Biochemist: The target is a carrier domain-containing protein from Streptosporangiaceae, possibly just one domain of it: MTTTTTSGLRMRLAELASAASEQEVGVDEILAAPDSLSALGVTSLALLRLLDAVESEFQVYVDLEENPSLMDNIDDLAAYITESSPEPV

The starting nanobody, numbered sequentially, is: QVQLVETGGGLVQPGGSLRLSCTASGFTIEGKLATWYRQAPGKQRELVAVIEPDGVTKNYTDSVRGRFTISRDNTKNMVYLQMNSLKPEDTAVYYCNVGRLRSWGQGTQVTVSS

A model of the two together, with the target as the first chain:
Amino acid sequence: MTTTTTSGLRMRLAELASAASEQEVGVDEILAAPDSLSALGVTSLALLRLLDAVESEFQVYVDLEENPSLMDNIDDLAAYITESSPEPV
Amino acid sequence: QVQLVETGGGLVQPGGSLRLSCTASGFTIEGKLATWYRQAPGKQRELVAVIEPDGVTKNYTDSVRGRFTISRDNTKNMVYLQMNSLKPEDTAVYYCNVGRLRSWGQGTQVTVSS
Repeated sequence: MTTTTTSGLRMRLAELASAASEQEVGVDEILAAPDSLSALGVTSLALLRLLDAVESEFQVYVDLEENPSLMDNIDDLAAYITESSPEPV
Repeated sequence: QVQLVETGGGLVQPGGSLRLSCTASGFTIEGKLATWYRQAPGKQRELVAVIEPDGVTKNYTDSVRGRFTISRDNTKNMVYLQMNSLKPEDTAVYYCNVGRLRSWGQGTQVTVSS
């Protein structure tokens, strides 16, 4: 079973966030400032798309009412995914 | 029992208009983000529009910007999508969601065809 490293997960999340913005914000911009996606101009629509993609790809559920910062911080989102992913069986 | 019911879909010619309604029951929509998604045959469900709890901050996917308007009425517990200048590419089943609920309604079919 291949597991995603922390740096690989950050890259993948940046790719998903850029795609969610319809490429209005680039992967390099996101990686340079991973803790404030809204400051880069990522809209709430794009952030919701990112969360939808994360839930689909990583098989997790992101409860924004319990974790509101996860919408805007890909490092926090990466940590959440790592802790929330189902164990390989 | 939490439920979302979408209505207002139909068959319309290109350039036409439809207004979709989403009725929420079992919870209040006030204070929550509200969204419309759509799913075309053979494609994954995609986010179309979002309206924030303040009722004025709205964002749209590029393909519908300027043509669709999301709105909400917290007192009626409803979310709306006004769709103008409809194109064949808009053909899909439309779903609302509020607060990113895990359960979805049945959706309402919109078909744009000459």

Structural biologist: All structures and binding changes here are computed, not measured, and reflect how a model rates each variant's interface.

Biochemist: The first candidate swaps leucine 101 to arginine in CDR3, where the leucine has no steady target contact. Can it out-bind the starting nanobody?

Structural biologist: Yes, it is predicted to, and it becomes the parent sequence. Arg101 forms a salt bridge with the target's Glu65, and its backbone hydrogen-bonds to Tyr61. Binder Asn59 loses a hydrogen bond to target Ser44, but Gly99 and Arg100 gain others. Positive charge probably suits this acidic loop.

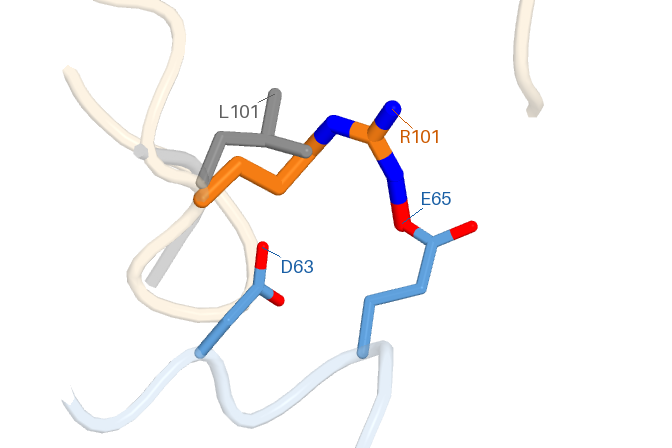
Leucine 101 (gray) to arginine (orange), with target Asp63 and Glu65 in blue. Throughout, dashed lines are the polar contacts of just the one model drawn; only those that persist from model to model count as bonds in the text.

Biochemist: In CDR2, Glu52 hydrogen-bonds to target Ser44, while Asn59 only grazes Thr43, Ser44 and Leu45. Should glutamate 52 to aspartate, with asparagine 59 to glycine, go into affinity maturation?

Structural biologist: Yes, the pair boosts predicted binding, and both carry forward. The binder's Asp52 keeps the hydrogen bond, and Gly59 just brushes Leu45. No new contact explains the gain, and this candidate can't separate the swaps.

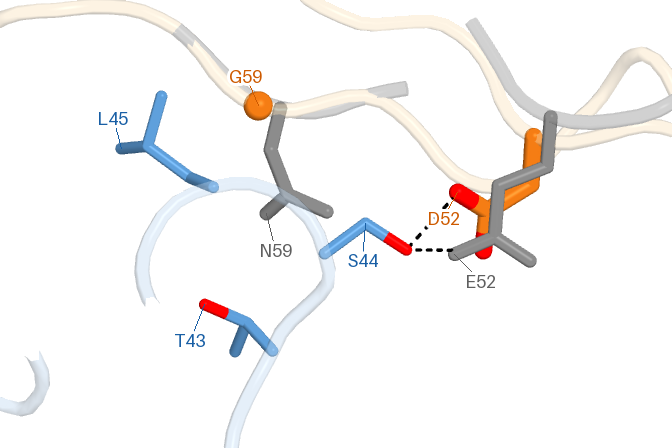
Glutamate 52 to aspartate and asparagine 59 to glycine, with target Thr43, Ser44 and Leu45.

Biochemist: Leu33 in CDR1 rests against the target's Met71. Is leucine 33 to lysine a neutral change?

Structural biologist: No, it is predicted to be severely detrimental. The model cannot place this binder reliably. Presumably a charged side chain is unwelcome beside the nonpolar methionine.

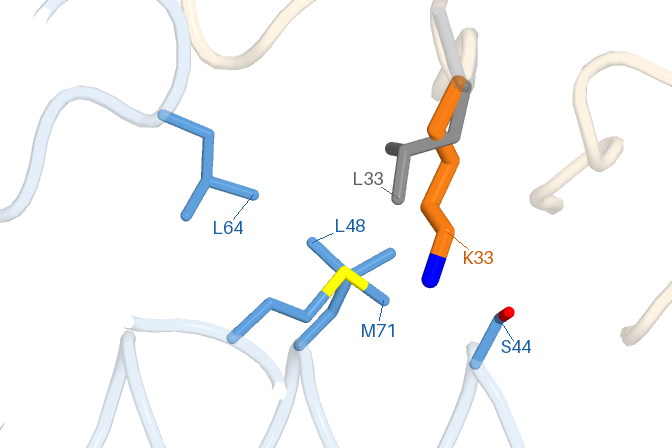
Leucine 33 to lysine, with target Ser44, Leu48, Leu64 and Met71.

Biochemist: Val50 in CDR2 sits against target Ser44, Leu45 and Leu48. Which way does valine 50 to histidine push binding?

Structural biologist: Sharply downward, in the prediction. Histidine touches the same residues, but the binder's Leu33 loses Met71 and its Asp52 loses the Ser44 hydrogen bond. A larger, polar ring may disturb a snug fit.

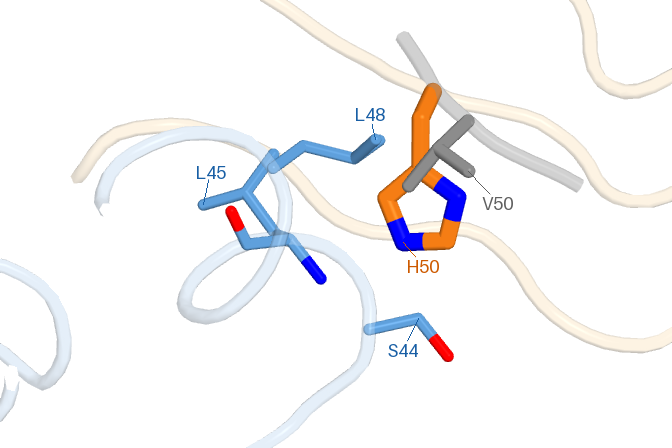
Valine 50 to histidine, with target Ser44, Leu45 and Leu48.

Biochemist: Is the interaction likely to be reinforced by leucine 33 to phenylalanine, at that Met71 contact?

Structural biologist: No, the model expects it to weaken. Phe33 still meets Met71, but CDR3 loses hydrogen bonds to the backbone of target Val62 and Leu64. The extra bulk may shift the binder.

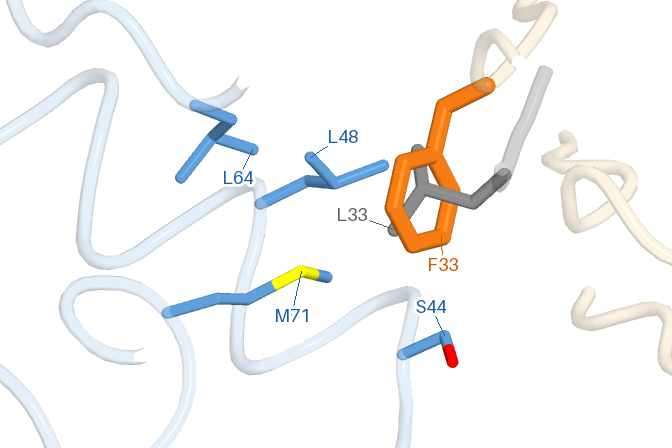
Leucine 33 to phenylalanine, with target Ser44, Leu48, Leu64 and Met71.

Biochemist: In CDR3, Gly99 pairs backbone to backbone with target Leu64 and Glu65. Arg100 forms salt bridges with target Asp52 and Glu55 and hydrogen-bonds to the Leu51 and Val62 backbone. Can glycine 99 to serine, with arginine 100 to threonine, beat the parent sequence?

Structural biologist: No, predicted binding falls short. Ser99 touches Glu65 without the backbone pairing, Thr100 hardly reaches the target, and Arg101 leaves Glu65 for target Asp52. Losing the arginine's network is a plausible cause, though either swap could contribute.

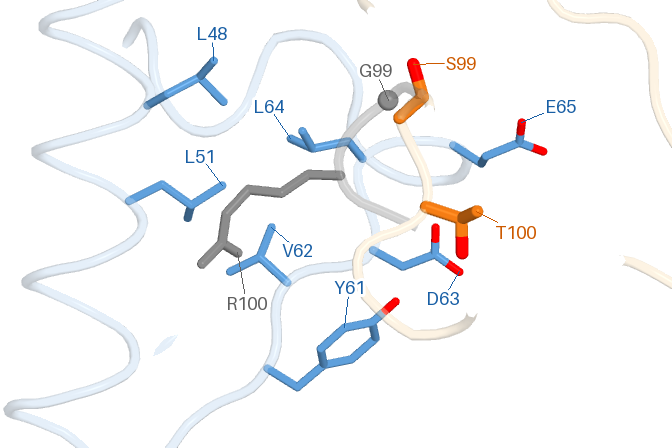
Glycine 99 to serine and arginine 100 to threonine, with target Leu51, Tyr61, Val62, Leu64 and Glu65.

Biochemist: Does leucine 33 to valine, again opposite Met71, belong in the maturation round?

Structural biologist: No, it seems to undermine modelled binding. Val33 misses Met71 and only skims target Leu48 and Leu64. With phenylalanine also losing, this site appears to select for size and shape as well as hydrophobicity.

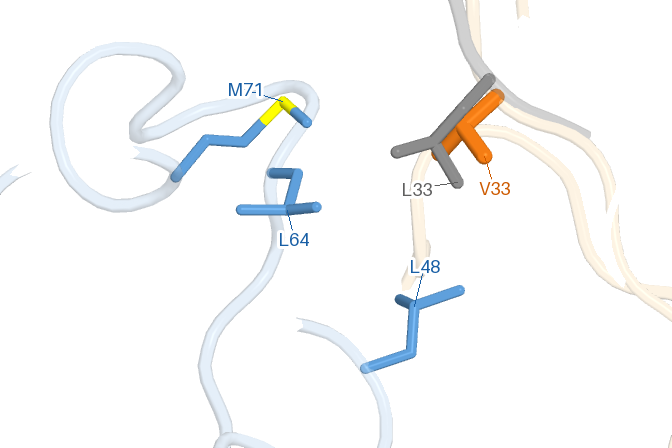
Leucine 33 to valine, with target Leu48, Leu64 and Met71.

Biochemist: Gly99 holds target Leu64 and Glu65 through its backbone alone. Is glycine 99 to methionine neutral?

Structural biologist: No, it is predicted to be beneficial, and joins the parent sequence. Met99 keeps both backbone bonds and lays its side chain against those residues, while Arg100 gains contact with target Leu48. Methionine probably covers surface that glycine leaves bare.

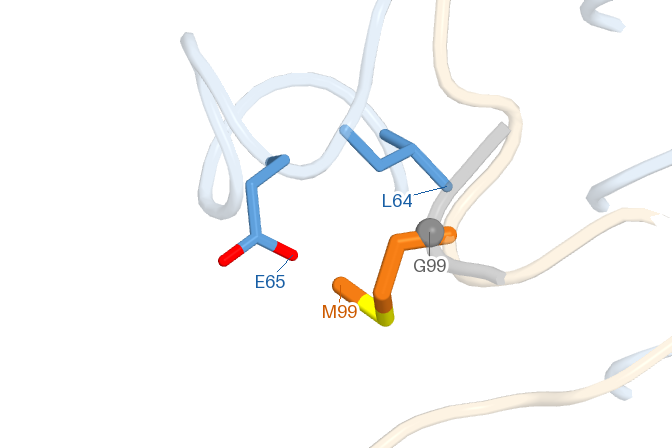
Glycine 99 to methionine, with target Leu64 and Glu65.

Biochemist: Arg102 in CDR3 leans on target Tyr61, bonds to Asp63 through its backbone and forms a salt bridge with Glu66. Where does arginine 102 to leucine take binding?

Structural biologist: Nowhere; predicted binding stays about level, so the arginine remains. Leucine keeps the Tyr61 and Asp63 contacts, suggesting the salt bridge is dispensable.

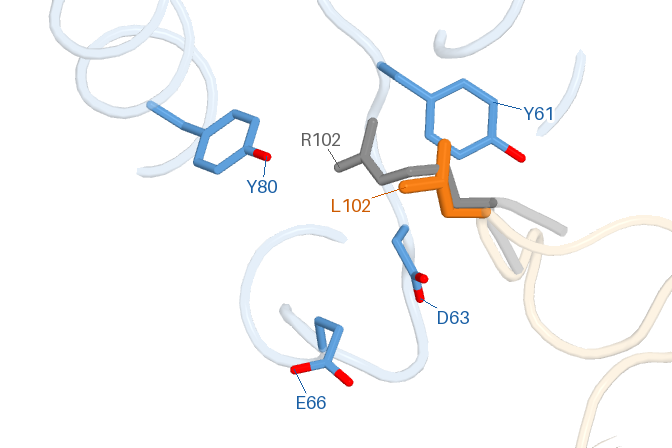
Arginine 102 to leucine, with target Tyr61, Asp63, Glu66 and Tyr80.

Biochemist: Would valine 50 to isoleucine, against target Ser44, Leu45 and Leu48, strengthen the interaction?

Structural biologist: No, it is expected to weaken it. Ile50 keeps those contacts, but binder Leu33 moves from Met71 to Leu48. As with histidine, there may be little room for anything bigger than valine.

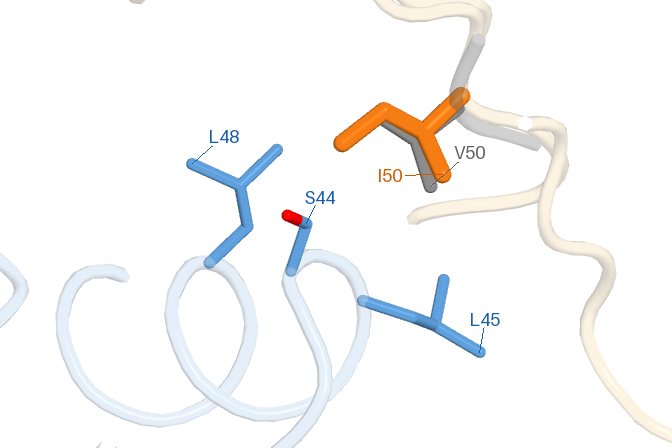
Valine 50 to isoleucine, with target Ser44, Leu45 and Leu48.

Biochemist: Met99 both touches and hydrogen-bonds to target Leu64 and Glu65. Can methionine 99 to leucine out-bind the parent sequence?

Structural biologist: No, they roughly tie in the prediction, and methionine stays. Leu99 lies against both residues, though it bonds only to Leu64. Either nonpolar side chain seems to provide enough cover.

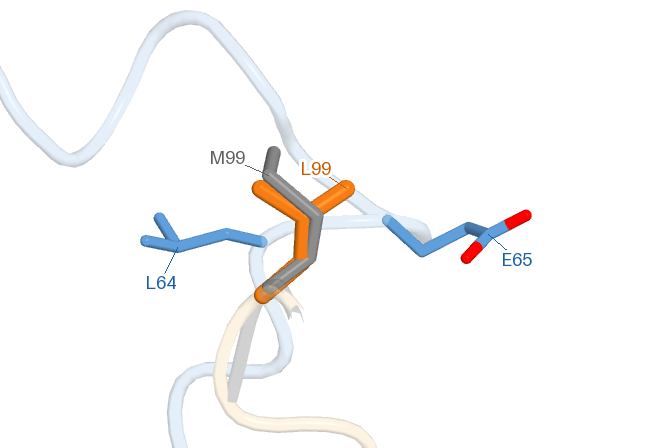
Methionine 99 to leucine, with target Leu64 and Glu65.

Biochemist: The binder's Asp52 hydrogen-bonds to target Ser44. Should the reversal, aspartate 52 to glutamate, go into maturation?

Structural biologist: It's optional; predicted binding seems unaffected, and aspartate stays. Glutamate makes the same bond. That hints that Gly59 drove the earlier paired gain, although the parent sequence has changed since.

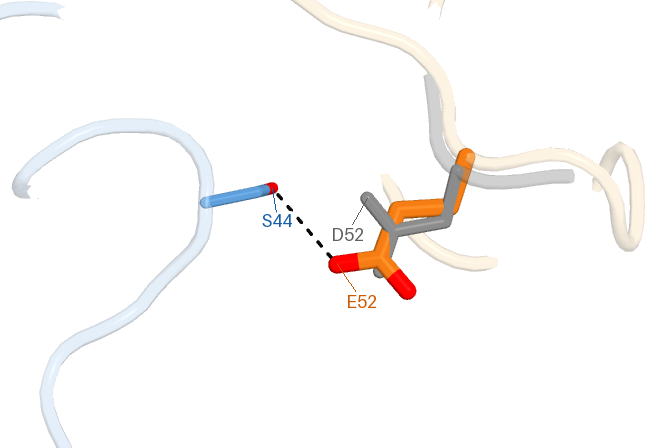
Aspartate 52 to glutamate, with target Ser44.

Biochemist: Besides its salt bridges and hydrogen bonds, Arg100 lies against target Leu48, Leu51, Tyr61 and Leu64. Is arginine 100 to alanine neutral?

Structural biologist: No, the predicted loss is large. Ala100 makes only glancing contacts. Arg101 takes over the salt bridges to target Asp52 and Glu55 without rescuing the candidate, so Arg100's packing and hydrogen bonds probably matter alongside its charge.

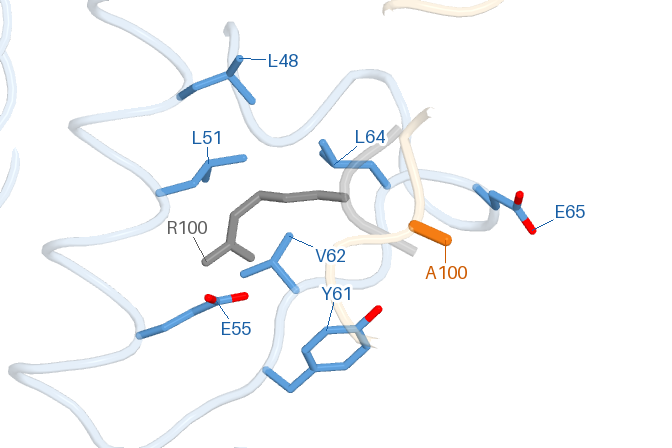
Arginine 100 to alanine, with target Leu48, Leu51, Glu55, Tyr61, Val62 and Leu64.

Biochemist: Arg100 reaches target Asp52 and Glu55, and Arg102 reaches Tyr61, Asp63 and Glu66. In which direction does arginine 100 to proline, with arginine 102 to tyrosine, move binding?

Structural biologist: Steeply downward, by the model, which finds no dependable binding arrangement. Proline lacks arginine's reach and charge and constrains the backbone, but the blame can't be divided from this candidate.

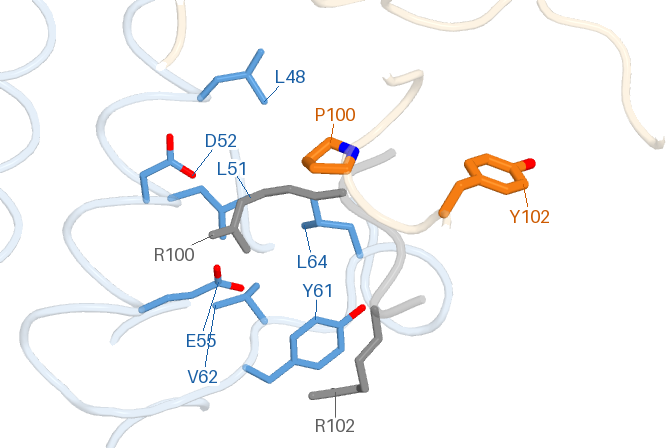
Arginine 100 to proline and arginine 102 to tyrosine, with target Leu51, Asp52, Glu55, Tyr61 and Leu64.

Biochemist: Is arginine 100 to tyrosine, among those same leucines and acids, likely to reinforce the interaction?

Structural biologist: No, it is predicted to undermine it badly. Tyr100 packs against the leucines and hydrogen-bonds to target Asp52 and Glu55, yet the salt bridges go, and binder Arg101 and Arg102 lose their backbone bonds to the target. Filling the space is apparently not enough.

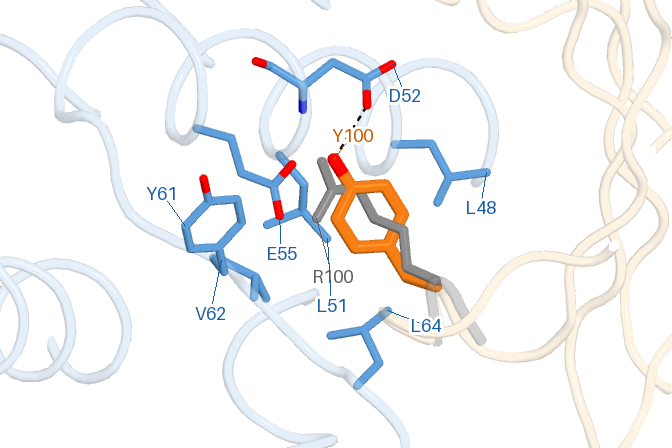
Arginine 100 to tyrosine, with target Leu48, Leu51, Asp52, Glu55 and Leu64.

Biochemist: Can arginine 102 to tyrosine alone, at the contact with target Tyr61, Asp63 and Glu66, outdo the parent sequence?

Structural biologist: No, its predicted binding falls far short. Tyr102 merely brushes Glu65, and the binder's Trp104 loses its hydrogen bond to Tyr61. Since leucine is tolerated, the ring's shape is a likelier cause than the lost charge.

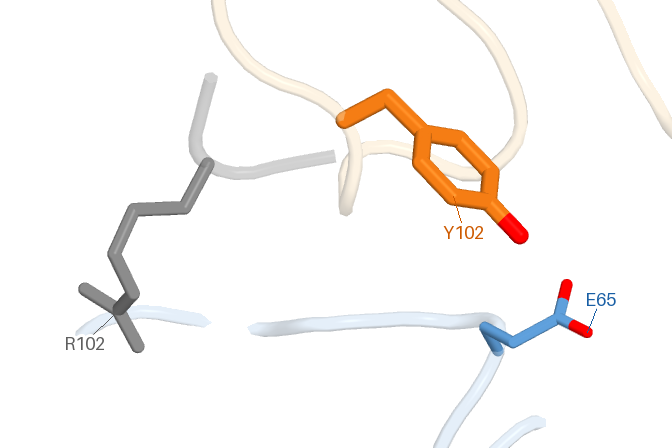
Arginine 102 to tyrosine, with target Glu65.

Biochemist: Which candidate comes out best overall?

Structural biologist: The one combining Asp52, Gly59, Met99 and Arg101. Its predicted binding is far better than the starting nanobody's, though confidence in the interface is only moderate. Its sequence is: QVQLVETGGGLVQPGGSLRLSCTASGFTIEGKLATWYRQAPGKQRELVAVIDPDGVTKGYTDSVRGRFTISRDNTKNMVYLQMNSLKPEDTAVYYCNVMRRRSWGQGTQVTVSS

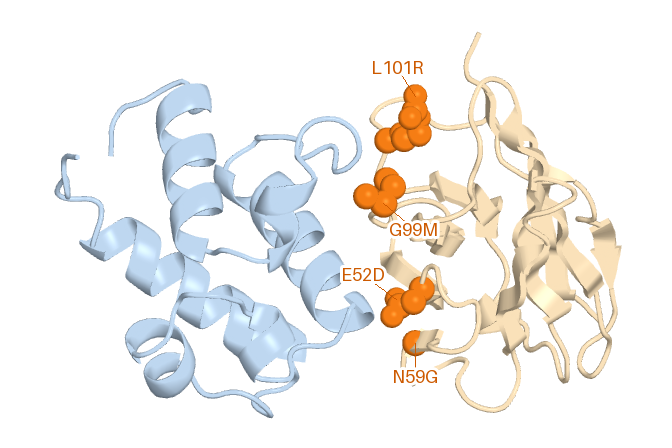
The final complex, with the target pale blue, the binder pale orange and the changed side chains as orange spheres.

Biochemist: What does this target want from a binder?

Structural biologist: The predictions favor a CDR3 that hydrogen-bonds along the target's loop from Tyr61 to Glu65. Its anchor is Arg100, whose long chain lies against leucines while its charge meets target Asp52 and Glu55. Around it, they favor methionine or leucine at 99, arginine at 101 facing Glu65, and arginine or leucine at 102.

Elsewhere, they favor closely fitted nonpolar residues: Leu33 against target Met71, and Val50 against Leu45 and Leu48. Either acid at binder position 52 serves Ser44, and glycine at 59 may help. They argue against replacing Arg100, putting tyrosine at 102, enlarging Val50, or giving position 33 a charge or a different size.